# Fitting a helical minibinder to a bacterial methyltransferase

A surface that mixes charged and greasy groups poses an awkward chemical problem. A binder has to cover the nonpolar patches while offering nearby polar groups something in exchange for the water they lose. This site on a bacterial SAM-dependent methyltransferase was such a mixture, with arginines and glutamates lying among aromatic and aliphatic side chains.

Target sequence: MYSNELDRWNQRYSSSEYFFGQQPNEFLRSQSYRLRPGQKVLAIADGEGRNGVWLASLGLDVLSIDISPIALEKAQRLAASQGVTITTEVADLATWDWAVERFDCVVAIFIQFAGSDLRTHIFEQIQASLKTGGLLLLQGYTPKQLEFKTGGPPYIENMYTAQLLQESFHNMEILHLVEHDAILSEGVGHNGMSALVDLVCRK

The starting design was a 70-residue minibinder that met the target with two helices: MSEDEEEFVEEFIEDAERILRRLDRIKERIANEPDPRIYERIKRDLRRIQDPLAALNFFLWRLLGELRRQ

Folding the sequences together gives this model.
């Protein structure tokens, strides 16, 4: 399953076009006021760099990680085209050596390729990698998304509920937790009516 | 620049962030709007306020950093 996911993503990224577009996620854009120039940001599964490159344009110190080296090459080209610098690293989140207390912010936008076991690991590592006072900015699909077919994996196990997020991050301060249906226009992969949950937590 | 200027910039940051949080609360209150066209239109209108204020706030943080280095 995991190697099949990598092959699928590499094929999607092989085109000169950006599969998820070149603009930042709208939730991330709306929450950026919480960040300050010079802060260290981890962008998880950033793919072609639409979020990491935009964060770098704000003056943030960005590490973008993804399992696809093809996607990260495109992220570097996007960064160069916009005159900004990002650091990239090819990473398998199941085995990646996560930092401890290193990041001012972790950005986790649509990382629901992870089923419950991998998700538990990722959520624990996110918390450990944040500095005290650091922020998690997370958006994902709720179970209602399975009715829309406009993006995300087809498995209810991979969906986020408000309860799951509250339990997973109970040791952090929840600053923002909102479920809503919205129309996304974020490349071909996230396009149309979507059932979303937005989360901002502070360690 | 003086310590008074640092405090002045800090006050603008506090005001801007308070307004930005208030915009978030408004978006949350309308999240249950049953007509998606109305929801999307209101969000777009709020974004037109939010985006320039967030850009100003980010600039104020850069300015504060420069003042503190002096």
């Amino acid at each position: 399953m995991y190697s099949n996911e990598l092959d699928r993503w590499n094929q999607r990224y092989s085109s000169s076009e950006y599969f998820f577009g070149q603009q930042p996620n709208e939730f991330l854009r709306s929450q950026s006021y919480r960040l300050r120039p010079g802060q260290k940001v981890l962008a998880i599964a950033d793919g072609e760099g639409r979020n990491g490159v935009w964060l770098a344009s704000l003056g943030l110190d960005v590490l973008s990680i993804d399992i696809s080296p093809i996607a990260l090459e495109k992220a570097q080209r996007l960064a160069a085209s916009q005159g900004v610098t990002i650091t990239t690293e090819v990473a398998d989140l199941a085995t990646w050596d996560w930092a401890v207390e290193r990041f001012d912010c972790v950005v986790a936008i649509f990382i629901q390729f992870a089923g419950s076991d991998l998700r538990t690991h990722i959520f624990e590592q996110i918390q450990a990698s944040l500095k005290t006072g650091g922020l998690l900015l997370l958006q994902g699909y709720t179970p209602k998304q399975l009715e829309f077919k406009t993006g995300g994996p087809p498995y209810i196990e991979n969906m986020y509920t408000a309860q799951l997020l509250q339990e997973s991050f109970h040791n952090m301060e929840i600053l923002h937790l909102v479920e809503h249906d919205a129309i996304l226009s974020e490349g071909v992969g996230h396009n149309g009516m979507s059932a979303l949950v937005d989360l901002v937590c502070r360690k | 620049m003086s310590e008074d200027e640092e405090e002045f910039v800090e006050e603008f940051i506090e005001d801007a962030e308070r307004i930005l949080r208030r915009l978030d609360r408004i978006k949350e209150r309308i999240a249950n709007e049953p007509d998606p066209r109305i929801y999307e239109r209101i969000k777009r209108d709020l974004r037109r306020i939010q985006d320039p204020l967030a850009a100003l706030n980010f600039f104020l943080w850069r300015l504060l950093g420069e003042l503190r280095r002096q």

Every structure and verdict here came from prediction, with no affinity measured at the bench. A script chose the edits, and each mutant was compared with the parent, meaning the best design up to that point. Edits always refer to the binder, and target residues are marked as such.

## The middle of helix 2 and the target's helical face

The first mutant was L20F/K43E/R47F. On binder helix 1, L20 rested against target Y33. On helix 2, K43 grazed target H180 and A182, while R47 formed a salt bridge with target E26 and lay along the like-charged target R29.

The modelled interface deteriorated sharply. F20 still met target Y33, and F47 lay against target E26, R29 and S30, but the salt bridge was gone. E43 found no steady partner, and binder E40 lost its hydrogen bond to the backbone of target I183. Removing positive charges near acidic target residues may have been costly, though no single edit could be blamed.

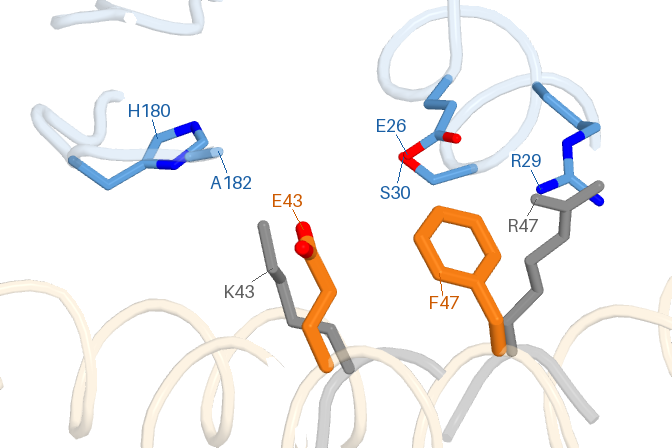
R47F and K43E beside target E26, R29, S30, H180 and A182, with old side chains in gray, new ones in orange and target residues in blue. Throughout, dashed lines are the polar contacts of just the one model drawn; the text goes by what most predictions agree on, which may be fewer bonds.

N57L replaced a helix 2 asparagine that only brushed target Y33. The predicted effect was positive, and this mutant became the parent. Leucine settled against the tyrosine, although binder Q50 lost contact with target S30, including a backbone hydrogen bond. A nonpolar side chain probably made a better neighbor for the ring than an amide, which is costly to take out of water.

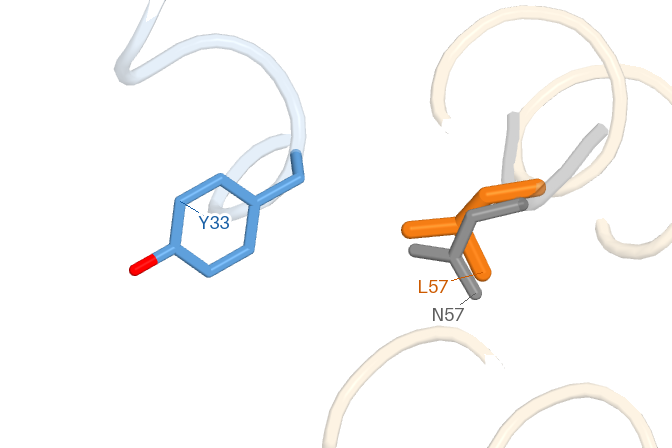
N57L beside target Y33.

K27L/Y39H/K43W involved both helices. Binder K27, on helix 1, hydrogen-bonded to target S30. On helix 2, Y39 leaned on target H180 and hydrogen-bonded to it, while K43 just reached target A182.

The predicted effect was strongly negative. L27 had no lasting contact, H39 only skimmed target H180 and D181, and W43 scarcely met target S30 and H180. Binder E40 also came away from target I183. The likely problem was that well-placed hydrogen bonds were surrendered with little packing in return.

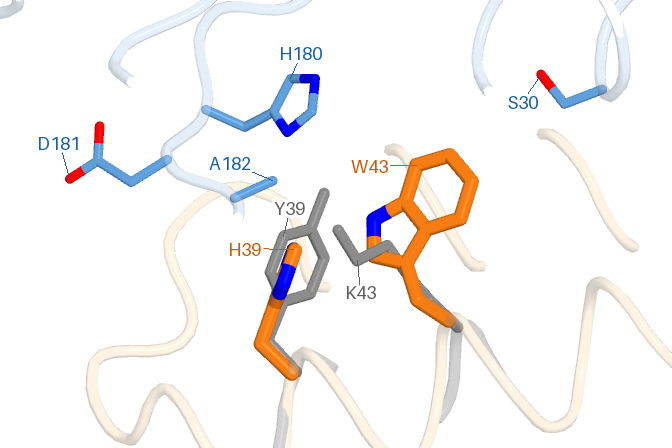
Y39H and K43W with target S30, H180, D181 and A182.

In K27R/Q50E, the lysine bonded to target S30 became arginine, and a helix 2 glutamine with no steady contact became glutamate. The modelled interface improved, so both edits were carried forward. E50 formed a salt bridge with target R29, whereas R27 sat near that same positive charge, and binder R62 loosened from target P37. The new charge pair was the most plausible source of the gain, but neither edit was tested alone.

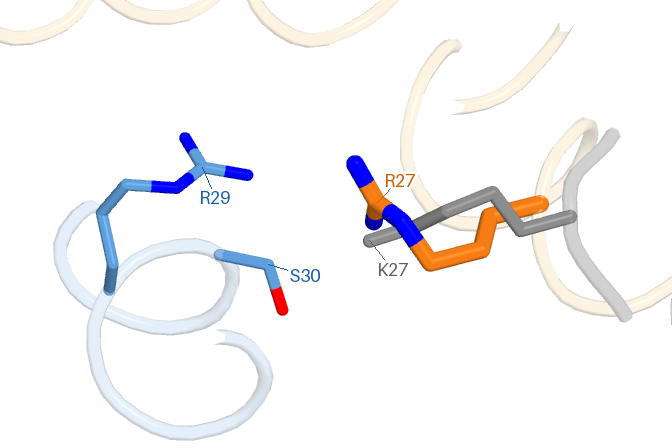
K27R near target R29 and S30.

## Around the turn between the binder's helices

A31N enlarged an alanine late in helix 1 that lightly touched target V178, E179 and H180. Its predicted effect was negative. N31 pressed against target H180, binder R27 gained a salt bridge with target E26, and binder R62 gained a hydrogen bond to the backbone of target L58. These additions did not explain the decline, though partly burying an amide without a bonding partner may have carried a cost.

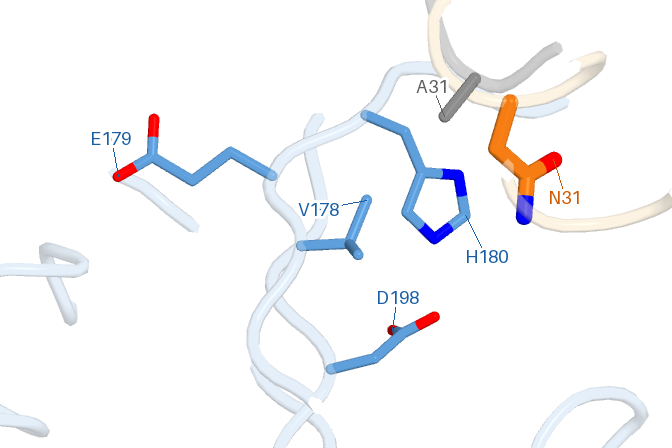
A31N with target V178, E179, H180 and D198.

I42V trimmed a helix 2 residue that had no consistent contact with the target. The modelled interface was essentially unchanged, and the parent stayed. Valine did not reach the target either, which probably explained the indifference.

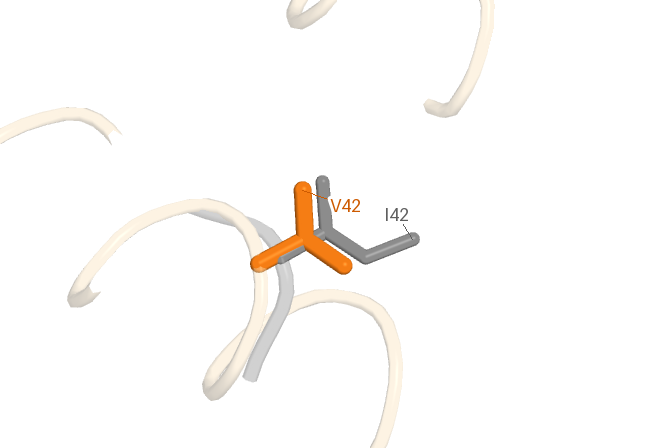
I42V, with no target residue close enough to draw.

P36S changed the proline near the start of helix 2, which sat against target M193. This time the modelled interface deteriorated. Serine made no stable contact, binder Y39 lost its hydrogen bond to target H180, and binder E40 let go of target I183. A small polar group was probably a poor match for methionine, and losing that nonpolar contact may have loosened the next turn of helix.

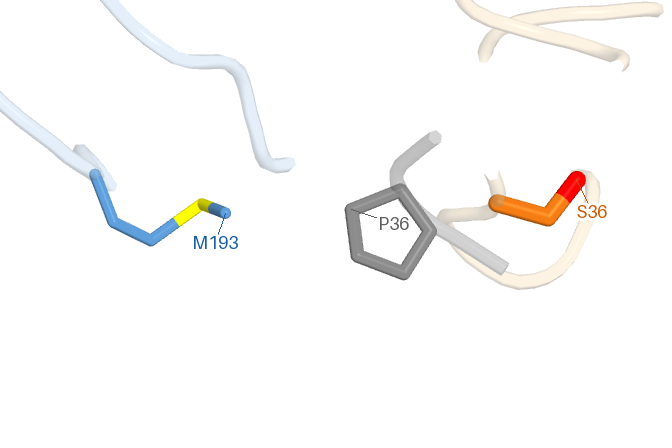
P36S beside target M193.

## Along the length of helix 2

N32D/R47K paired an edit at a helix 1 position lacking steady target contact with one at the arginine that bridged to target E26 and flanked target R29. The predicted effect was neutral, and neither edit was kept. D32 stayed out of the interface, while K47 reproduced the arginine's contacts, salt bridge included. Either long, positive side chain apparently served here.

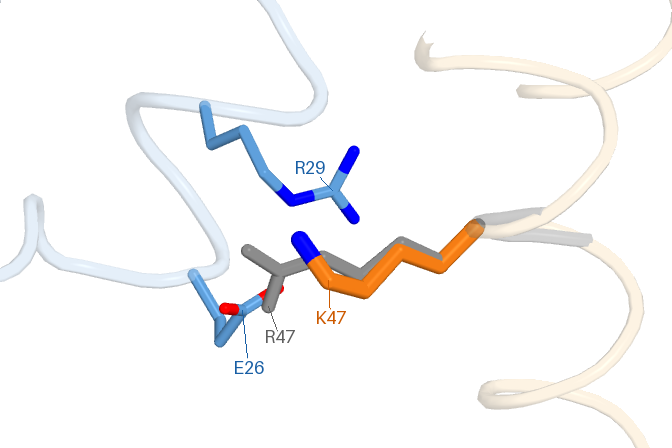
R47K with target E26 and R29.

P36V/R62N altered opposite ends of helix 2, where P36 met target M193 and R62 grazed target P37. The modelled interface held level, leaving the parent in place. V36 lay against both target I183 and M193, and N62 made firmer contact with target P37. Set beside the serine result, this suggested that position 36 needed nonpolar bulk more than proline's particular ring.

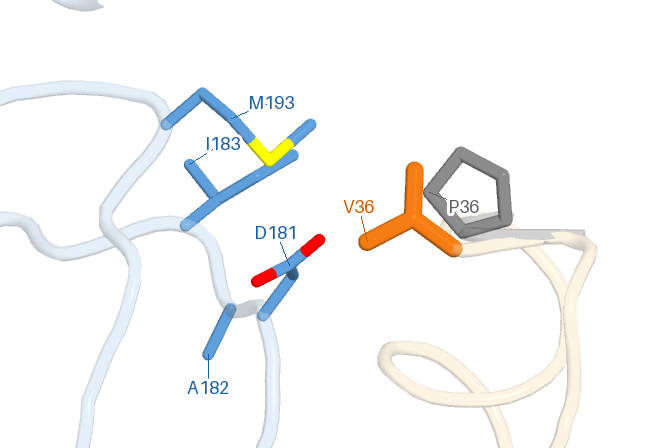
P36V with target D181, A182, I183 and M193.

Next came P36V/R47K/A54I. In the parent, P36 touched target M193, R47 paired with target E26, and A54, further along helix 2, brushed target S32.

Together the edits had a positive predicted effect, and all three entered the parent. V36 again covered target I183 and M193. K47 lay along target E26 and R29 without the salt bridge, I54 only skimmed target R29 and S32, and binder R27 gained contact with target S30. A54I was the new ingredient, but it was never isolated, and its faint contacts offered no clear explanation. The credit belonged to the combination.

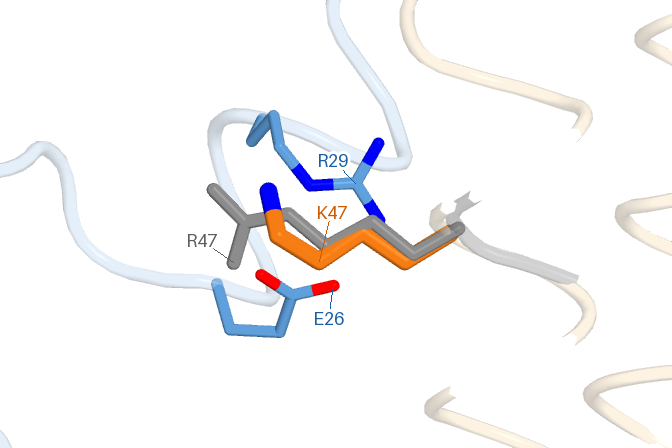
R47K beside target E26 and R29.

## Helix 1 and the edges of the interface

A31N/R62N replaced two lightly engaged residues: A31 near target V178, E179 and H180, and R62 near target P37, S57 and L58. The modelled interface deteriorated. N31 met target H180 and N62 met target P37, but binder Y39 no longer rested on target H180, and binder V36 slipped off target I183. Since A31N had also hurt alone, it was the likelier cause, perhaps by crowding the space around the histidine.

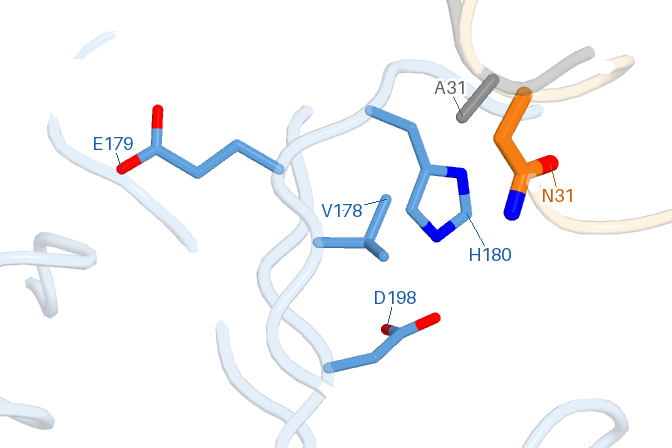
A31N near target V178, E179, H180 and D198.

In D24Y/V36A/R62E, the outgoing helix 1 aspartate hydrogen-bonded to target Q31 and Y33, lay against that tyrosine, and formed a salt bridge with target R34. Binder V36 covered target I183 and M193, and R62 hovered by target P37, S57 and L58.

A large negative predicted effect followed. Y24 rested on target S30 with none of the aspartate's polar bonds, A36 hardly reached target I183, and E62 only grazed target P37. Binder E28 lost target V178, and Y39 lost its hydrogen bond to target H180. Gains elsewhere, including a salt bridge from binder R27 to target E26, did not compensate. A bulky ring in a compact polar site and reduced nonpolar cover at position 36 could both have contributed.

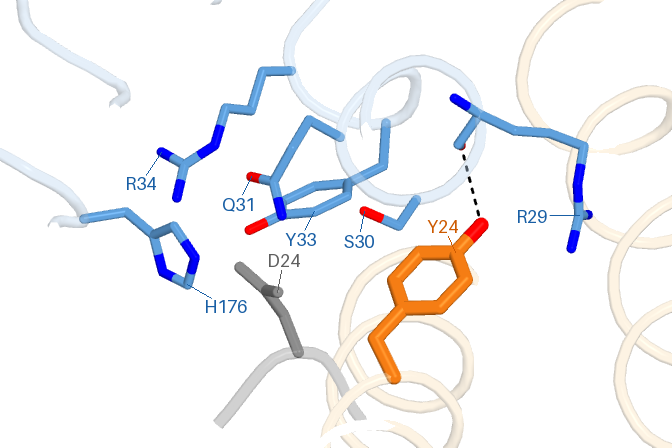
D24Y among target R29, S30, Q31, Y33, R34 and H176.

D24N, made alone, removed the charge but preserved the size of the residue engaging target Q31, Y33 and R34. The predicted effect was negligible, and the aspartate stayed. N24 hydrogen-bonded to target Q31 and H176 and remained against target Y33. The salt bridge therefore seemed dispensable, provided a compact side chain still supplied hydrogen bonds.

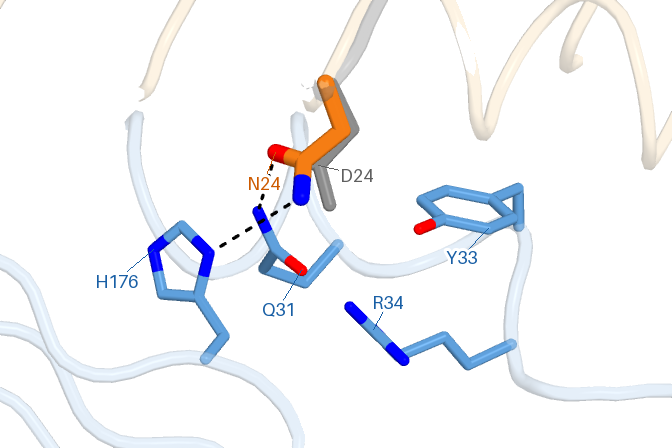
D24N with target Q31, Y33, R34 and H176.

D24N/E28T/G65I repeated that swap with two additions. On helix 1, E28 hydrogen-bonded to target H176 and lay across it and target V178, while G65, late in helix 2, had no regular partner. The modelled interface neither improved nor deteriorated appreciably, so the parent was retained. N24 behaved as before, T28 kept only target V178, and I65 reached target P37. Either these differences mattered little, or gains and losses cancelled.

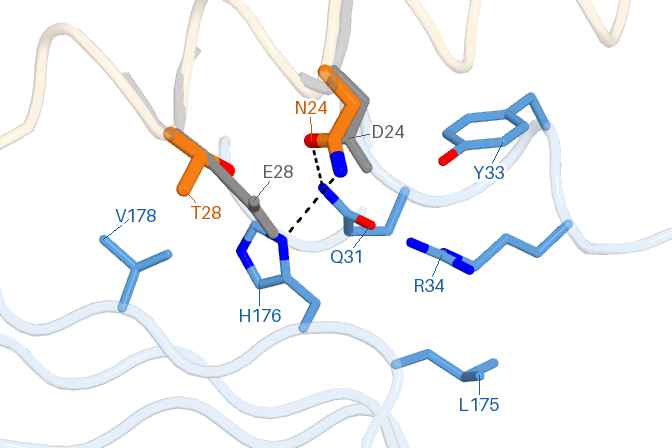
D24N and E28T with target Q31, Y33, R34, L175, H176 and V178.

R21E/E28T reversed the charge of a helix 1 residue lying against target Y33 and shortened the glutamate that met target H176 and V178. There was little predicted effect, and the edits were not adopted. E21 still touched target Y33 and T28 held target V178, although binder V36 lost target I183. Position 21 probably contributed through its side-chain carbons more than its charge.

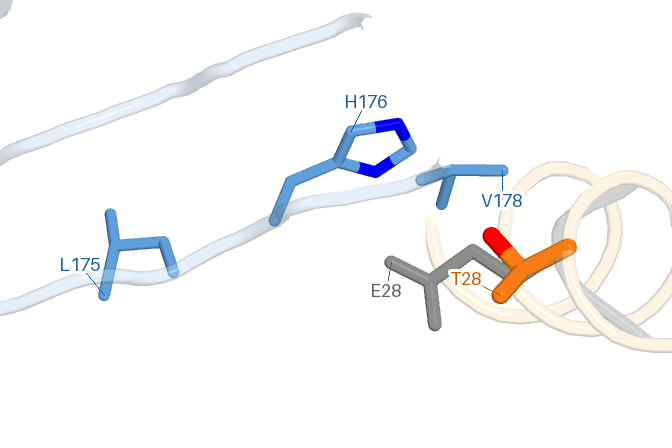
E28T beside target L175, H176 and V178.

## The whole interface

The best design carried K27R/P36V/R47K/Q50E/A54I/N57L. Its modelled interface was greatly improved over the start and was predicted with confidence.

Final sequence: MSEDEEEFVEEFIEDAERILRRLDRIRERIANEPDVRIYERIKRDLKRIEDPLIALLFFLWRLLGELRRQ

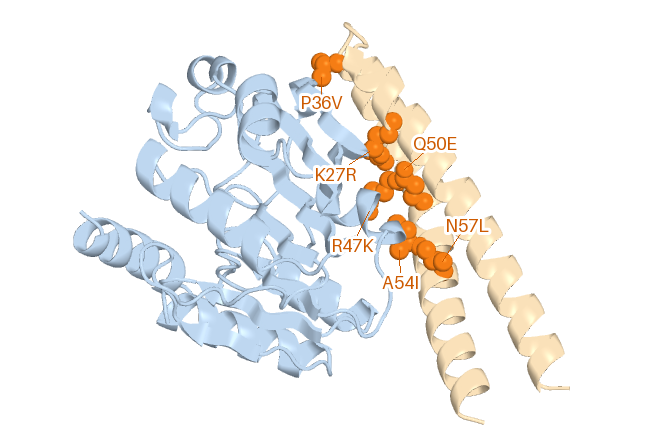
The final complex, with the target in pale blue, the binder in pale orange and side chains that differ from the start as orange spheres.

On the target's helical face, the predictions favored surrounding target Y33 with binder L20, the side chain at 21 and a leucine at 57, alongside a compact hydrogen-bonding residue, aspartate or asparagine, at 24. They also favored designs in which binder E50 and D51 paired with target R29, with lysine or arginine at 47 beside target E26. Further along, binder F58 and W61 covered the region around target R36 and P37, though neither was ever varied.

At the other end, the predictions favored proline or valine at binder position 36 against target M193, with binder Y39 bonded to target H180 and binder E40 to the backbone of target I183. Glutamate or threonine at 28 could cover target V178. They disfavored serine at 36 and asparagine in place of the small alanine at 31. Aromatic replacements at 24, 43 and 47 also looked best avoided, although each appeared only alongside other edits. Above all, the predictions favored keeping the Y39 and E40 hydrogen bonds, since every large deterioration involved losing one or both.